Biochemist: The target is thioredoxin: MSTQNLTAADFESTITGEGITLVDFWASWCGPCRMFAPVYEAASEKHPDIVFGKIDTEAEQQLSAAAGITSIPTLMAFRDGILVFSQPGALPAAALEQVITAVRGLDMDDVRAKVATAQPADA

The starting nanobody is: EVQLVESGGGLVQPGGSLTLSCAASGFTVDDRPMAWYRQAPGKKRELVAGIFLFGIPLYMDSVKGRFTISRDNAKNSVYLQMNSLRAEDTAVYYCATVSAGGYGVAEEQIDLWGQGTLVTVSS

Predicted starting complex, target first:
Amino acid sequence: MSTQNLTAADFESTITGEGITLVDFWASWCGPCRMFAPVYEAASEKHPDIVFGKIDTEAEQQLSAAAGITSIPTLMAFRDGILVFSQPGALPAAALEQVITAVRGLDMDDVRAKVATAQPADA
Amino acid sequence: EVQLVESGGGLVQPGGSLTLSCAASGFTVDDRPMAWYRQAPGKKRELVAGIFLFGIPLYMDSVKGRFTISRDNAKNSVYLQMNSLRAEDTAVYYCATVSAGGYGVAEEQIDLWGQGTLVTVSS
Repeated sequence: MSTQNLTAADFESTITGEGITLVDFWASWCGPCRMFAPVYEAASEKHPDIVFGKIDTEAEQQLSAAAGITSIPTLMAFRDGILVFSQPGALPAAALEQVITAVRGLDMDDVRAKVATAQPADA
Repeated sequence: EVQLVESGGGLVQPGGSLTLSCAASGFTVDDRPMAWYRQAPGKKRELVAGIFLFGIPLYMDSVKGRFTISRDNAKNSVYLQMNSLRAEDTAVYYCATVSAGGYGVAEEQIDLWGQGTLVTVSS
């Protein structure tokens, strides 16, 4: 699978679905983003079950600000609608694979329980 | 008051092993990302390994396969198991964390540093 460009129109529906979604926040003027892009694209071909999204922060300034992006590139990982990883900086291929492997290995019952405890009942 | 106290540093021969410990107080180690940084003489402080929410680890390429980060919630501690040590691993090692609700461990996100523990790898 190749990467897909996300915008404000489809970002939330993409990240809230079941499964794993990665999001690369980038911009064309950003040197480290250009170095990360081929790493991210190659990973998308190896993991067809994962959504590899990209957000152009120049085109989606309000979305990027709402997501709390203060530096680029930033990689976020969502699993089953829960943000489970966010790290600024370009990752080498081995580190990106480490993150993917760890996200696949999460015990999502534990993750959901921890989220519920940290947010005591919606009052 | 929140505190991080590192221990376990010392003098070790090349090829040897050490375990660093970071005891946390004032917060629970599974509530936020934790990281190990190091600073060699005359060098910038650099990320060594991180352990993120839900237990996701990340290692810098220079230590991958040799170092293991782990967390023990019962002892409210984070560990760095260092194996196959080399002279270039000589540094002061710092435990670090972010404010509650943080997701990443980039240096600009770090809110609290320990005092450091010295590791010297020498014949």

Structural biologist: Every structure and outcome here reflects a prediction model's picture of the interface, not a laboratory measurement.

Biochemist: What does changing the binder's phenylalanine 54 to arginine, in CDR2, do?

Structural biologist: Predicted affinity falls sharply from the start. Phe54 nestles among target Val84, Val111, Lys114 and Val115, while arginine leaves no reliable pose. A charge probably suits this largely hydrophobic patch badly.

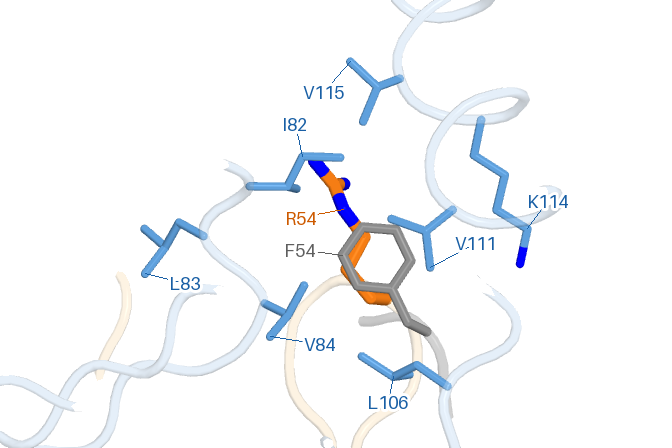
Phenylalanine 54 to arginine near target Val84, Val111 and Val115, with the old side chain gray, the new orange and target residues blue. The close-ups each come from a single predicted structure, whose polar contacts are dashed; the text counts only contacts that most of the models share.

Biochemist: And phenylalanine 54 to valine?

Structural biologist: It ranks far lower, again without a dependable pose. Valine is hydrophobic, but presumably too short to fill the ring's space.

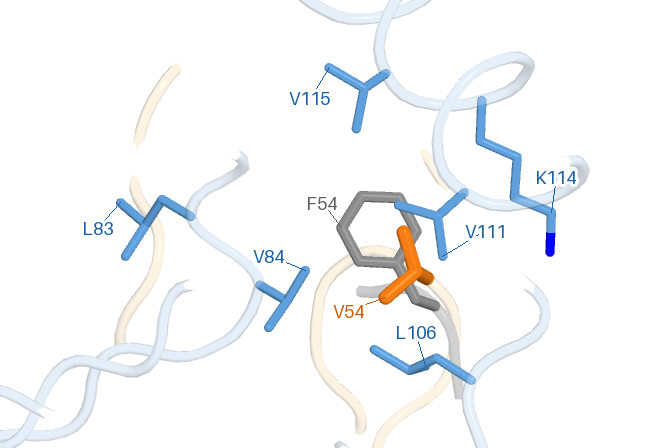
Phenylalanine 54 to valine near target Val84, Val111 and Val115.

Biochemist: What about aspartate 30 to glutamate, in CDR1?

Structural biologist: Predicted binding is about unchanged, so the start remains the running best. Either acid forms a salt bridge with target Lys114, and extra length apparently adds nothing.

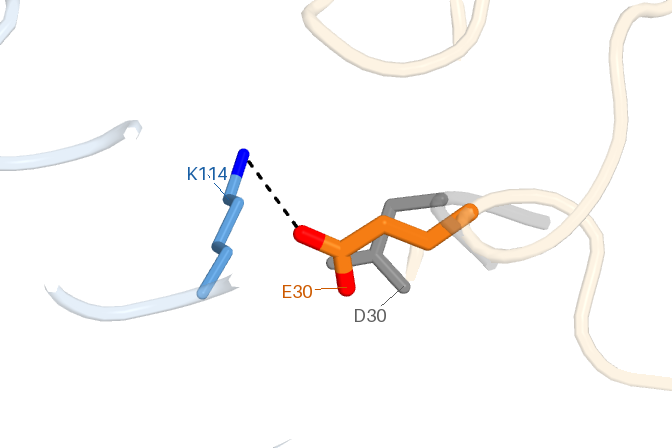
Aspartate 30 to glutamate beside target Lys114.

Biochemist: Suppose we pair proline 57 to threonine, in CDR2, with alanine 106 to glycine, in CDR3?

Structural biologist: Predicted affinity rises greatly, making this the running best. Pro57 grazes target Gln98 and Ala102, Thr57 only Gln98. Ala106 rests on target Pro88, whereas Gly106 just brushes Gln87 and Pro88. Binder Leu58 also gains contact with target Gln98. A freer backbone may let the loops settle, but this candidate cannot separate the substitutions.

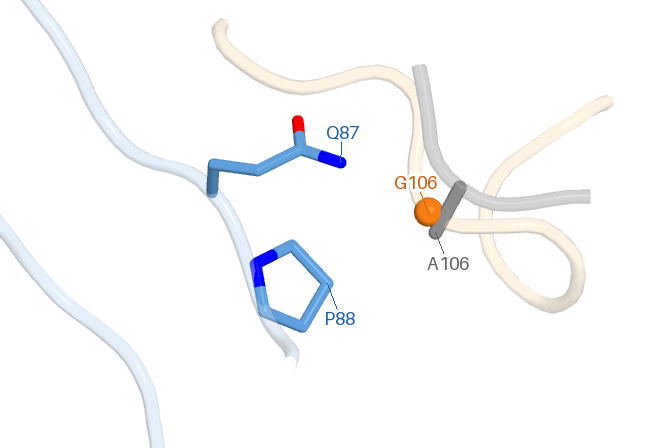
Alanine 106 to glycine near target Gln87 and Pro88.

Biochemist: On that background, how does glycine 102 to serine, in CDR3, fare?

Structural biologist: It is a better predicted binder and becomes the running best. Neither residue touches the target consistently, so contacts don't explain the gain. Serine might restrict the loop's flexibility.

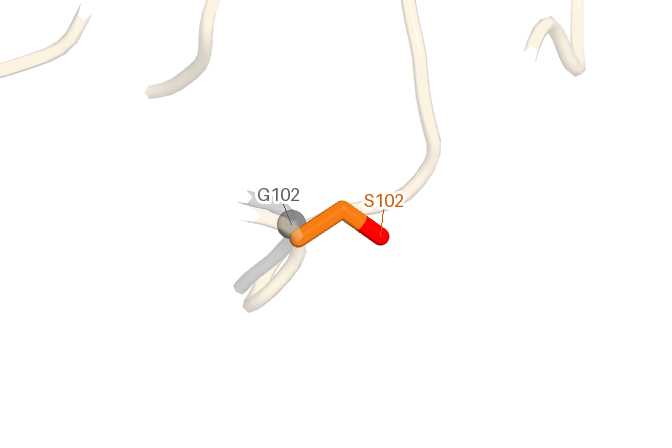
Glycine 102 to serine, with no target residue near enough to draw.

Biochemist: And glutamine 109 to serine, also in CDR3?

Structural biologist: Predicted binding is much weaker. Gln109 lies against target Pro88, and serine loses that contact, probably for lack of reach. Binder Asp61 newly meets target Pro92, evidently without compensating.

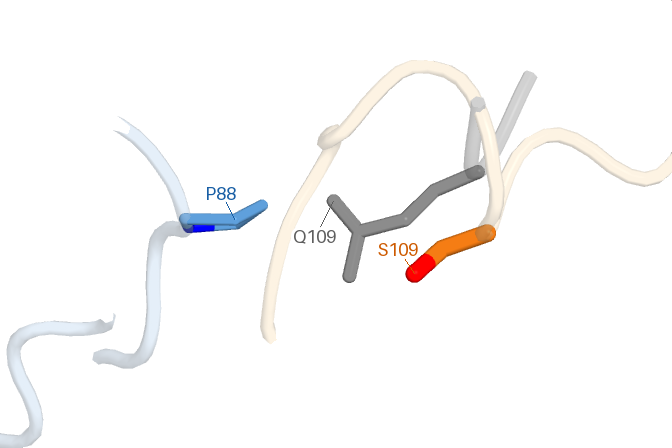
Glutamine 109 to serine beside target Pro88.

Biochemist: What happens on reverting glycine 106 to alanine?

Structural biologist: It ranks about level, and the running best keeps glycine. Alanine regains target Pro88, and binder Glu108 hydrogen-bonds to target Ser71. This indifference suggests that Thr57 supplies most of the earlier paired gain.

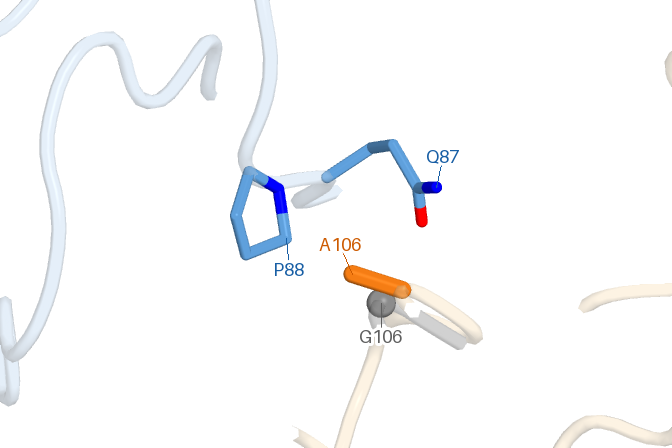
Glycine 106 to alanine near target Gln87 and Pro88.

Biochemist: How about leucine 58 to phenylalanine, in CDR2, with glycine 104 to arginine, in CDR3?

Structural biologist: That is a far poorer predicted binder, with no trustworthy pose. In the running best, Leu58 sits against target Ala95 and Gln98, and Gly104 hydrogen-bonds to target Ser86, backbone to backbone. Added bulk could disrupt either site.

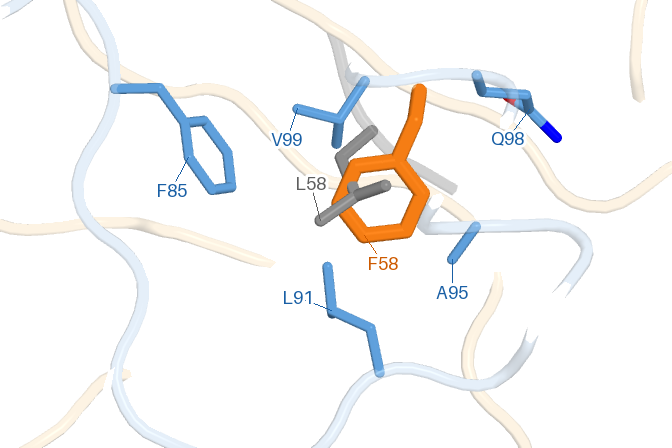
Leucine 58 to phenylalanine near target Leu91, Ala95 and Gln98.

Biochemist: And phenylalanine 52 to isoleucine, in CDR2, with valine 105 to serine, in CDR3?

Structural biologist: Predicted affinity falls steeply, and the binder's placement becomes uncertain. Phe52 normally covers target Phe85 and Gln87, while Val105 makes a backbone hydrogen bond to Gln87. Both substitutions remove nonpolar surface, so either could be responsible.

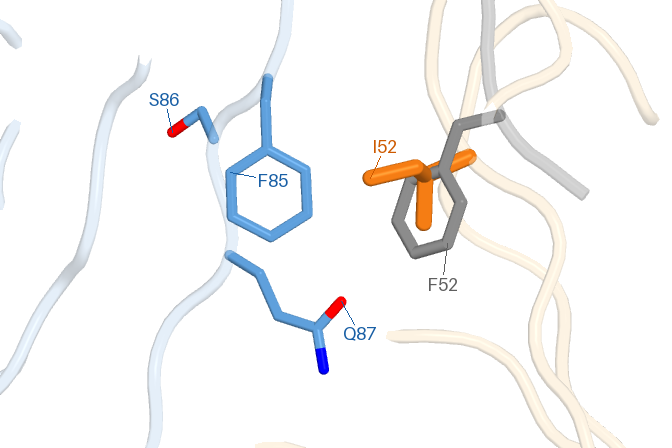
Phenylalanine 52 to isoleucine near target Phe85 and Gln87.

Biochemist: What of phenylalanine 52 to aspartate with leucine 53 to tyrosine?

Structural biologist: The candidate ranks far lower. Asp52 only skims target Val84 and Phe85. Leu53 hardly reaches target Val84, whereas Tyr53 leans on target Lys114 and makes a backbone hydrogen bond to it. However, binder Phe54 loses Lys114, and binder Leu58 loses target Gln98. Trading a ring for a charge beside hydrophobic residues plausibly outweighs the new contacts, though neither substitution is isolated.

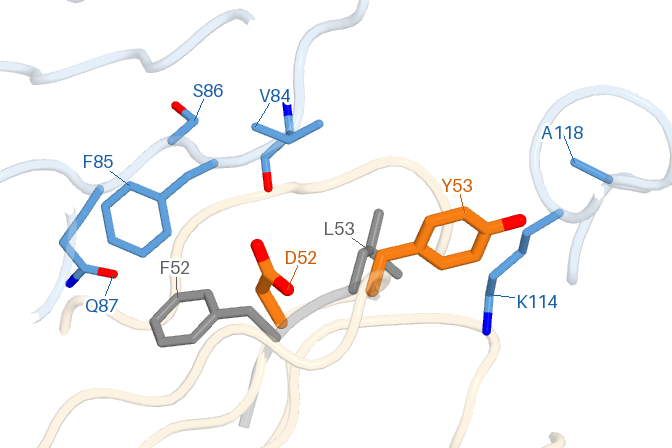
Phenylalanine 52 to aspartate and leucine 53 to tyrosine near target Val84, Phe85 and Lys114.

Biochemist: How does tyrosine 103 to histidine, in CDR3, compare?

Structural biologist: It is predicted to bind more weakly than the running best. Tyr103 spans Leu83 and Ser86 on a target strand. Histidine keeps only Leu83, probably because its ring is smaller.

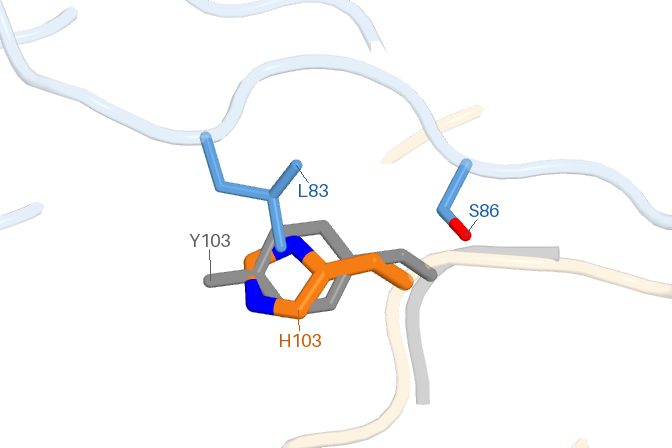
Tyrosine 103 to histidine near target Leu83 and Ser86.

Biochemist: And isoleucine 56 to tyrosine, in CDR2, plus glutamine 109 to tryptophan?

Structural biologist: Predicted binding is far weaker, and no convincing pose emerges. Ile56 fits among target Phe85, Ala102 and Leu106, and Gln109 meets target Pro88. A large ring might crowd either site.

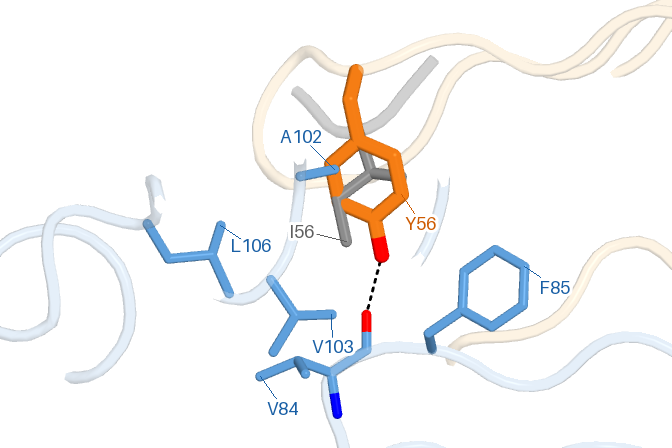
Isoleucine 56 to tyrosine near target Phe85, Ala102 and Leu106.

Biochemist: What does phenylalanine 54 to methionine give?

Structural biologist: A much poorer predicted binder. Methionine retains target Val84 and Val111 but loses Lys114 and Val115, and binder Tyr103 leaves target Ser86. Taken with arginine and valine, this suggests the site needs the ring's size and shape as well as hydrophobicity.

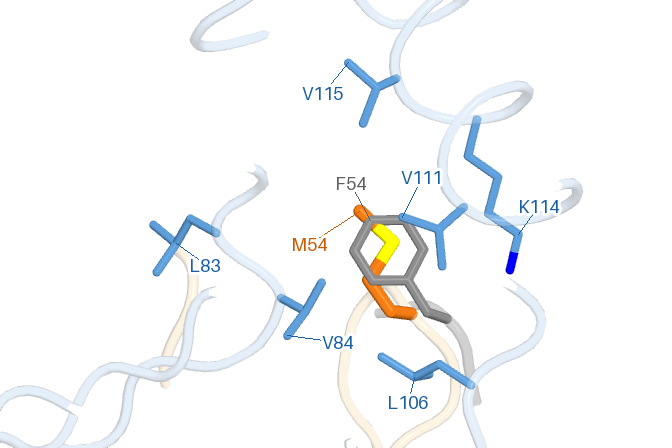
Phenylalanine 54 to methionine near target Val84, Val111, Lys114 and Val115.

Biochemist: And phenylalanine 52 to methionine with tyrosine 103 to phenylalanine?

Structural biologist: Predicted affinity falls a long way. Met52 keeps target Phe85 but drops Gln87, and binder Leu58 loses target Gln98. Phe103 holds target Leu83 and Ser86, adding Phe85 and a backbone hydrogen bond with Ser86. That points toward position 52, although the missing hydroxyl at 103 could also matter.

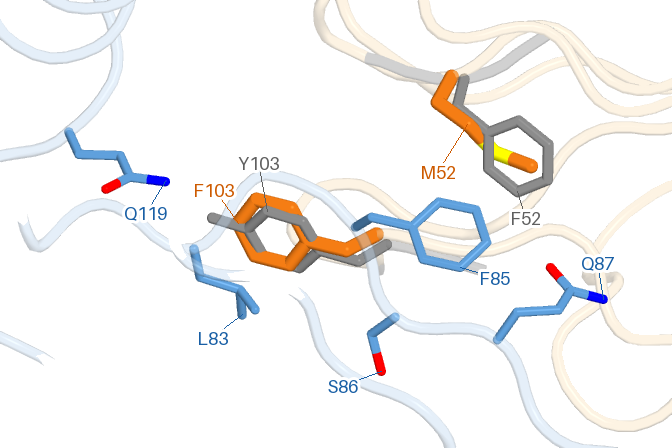
Tyrosine 103 to phenylalanine and phenylalanine 52 to methionine near target Leu83, Phe85, Ser86 and Gln87.

Biochemist: What about phenylalanine 52 to isoleucine with glutamine 109 to methionine?

Structural biologist: It ranks much lower. Met109 preserves the contact with target Pro88, but Ile52 keeps only target Phe85, which binder Ile56 now loses. The missing ring again looks the likelier cause, without proof.

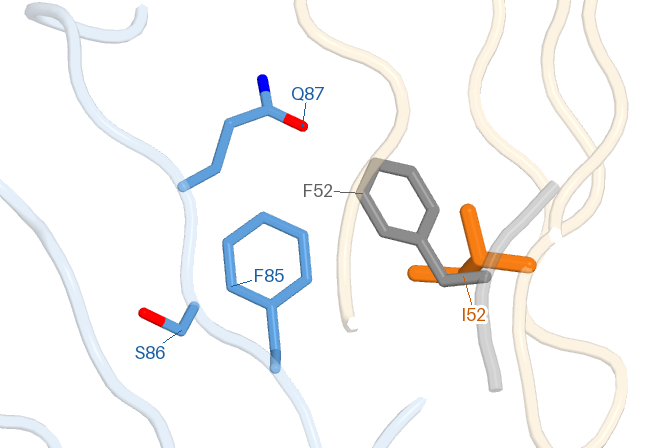
Phenylalanine 52 to isoleucine near target Phe85, Ser86 and Gln87.

Biochemist: And tyrosine 103 to threonine?

Structural biologist: It is predicted to bind far more weakly. Thr103 hydrogen-bonds to target Ser86 but gives up tyrosine's packing there and on Leu83. Binder Gly104 loses its backbone bond, and binder Phe52 loses target Gln87. Since histidine costs less, a ring here seems to help seat the loop.

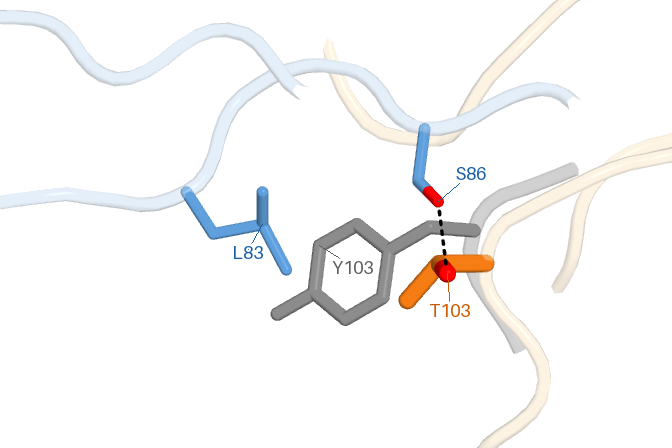
Tyrosine 103 to threonine near target Leu83 and Ser86.

Biochemist: How do threonine 57 to histidine and valine 105 to glutamine do together?

Structural biologist: Predicted binding is much weaker, and the binder shifts. His57, like threonine, only grazes target Gln98, while Gln105 loses valine's backbone bond to target Gln87. Binder Tyr103 and Gly104 also release the strand, although binder Tyr37 now hydrogen-bonds to Gln87. CDR3's detachment probably explains the fall, whichever substitution triggers it.

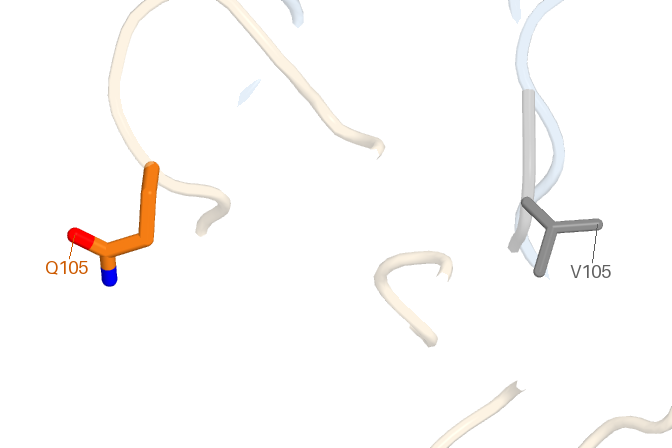
Valine 105 to glutamine, with the old binder overlaid on the new pose and no target residue near enough to draw.

Biochemist: And leucine 58 to phenylalanine alone?

Structural biologist: It ranks far lower, so this substitution is damaging even without Arg104. Phe58 keeps target Ala95 but trades Gln98 for Leu91, and binder Phe52 loses target Gln87. The bulkier ring may disturb neighbouring packing.

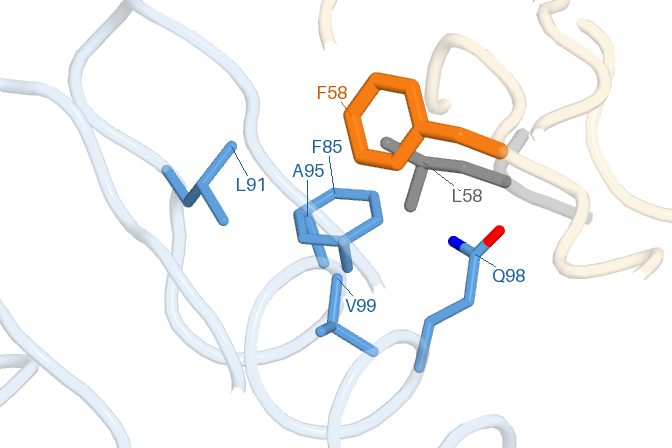
Leucine 58 to phenylalanine near target Leu91, Ala95 and Gln98.

Biochemist: Which candidate is best overall?

Structural biologist: The one carrying proline 57 to threonine, glycine 102 to serine and alanine 106 to glycine. It is predicted to bind far more tightly than the start, with a confidently modelled interface: EVQLVESGGGLVQPGGSLTLSCAASGFTVDDRPMAWYRQAPGKKRELVAGIFLFGITLYMDSVKGRFTISRDNAKNSVYLQMNSLRAEDTAVYYCATVSAGSYGVGEEQIDLWGQGTLVTVSS

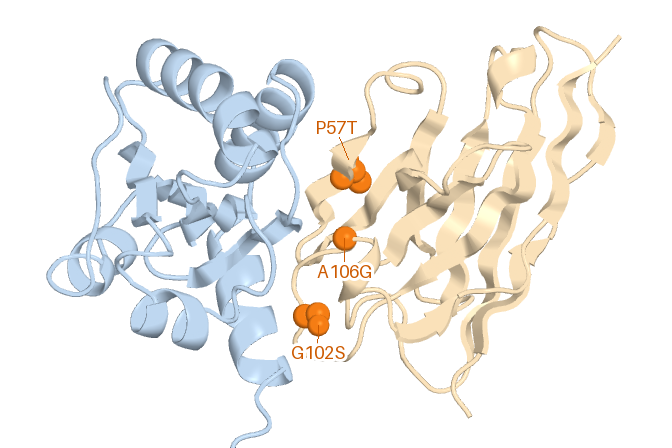
The final complex, with the target pale blue, the binder pale orange and side chains that differ from the start as orange spheres.

Biochemist: So what does this target want from a binder?

Structural biologist: The predictions favor a closely fitted hydrophobic CDR2: Phe52 over target Phe85 and Gln87, Phe54 among the target's valines, and branched aliphatic Ile56 and Leu58 against its helix. In CDR3, they favor aromatic Tyr103, backbone hydrogen bonds from Gly104 and Val105 to target Ser86 and Gln87, and enough length at 109 to reach target Pro88.

They disfavor replacing the rings at binder positions 52, 54 and 103 with smaller, flexible or charged groups, and adding bulk at 56 or 58, though the evidence for 52 and 56 comes only from paired substitutions. The predicted gains lie at loop positions with little target contact, favoring serine at 102 and probably threonine at 57, while 106 accepts glycine or alanine.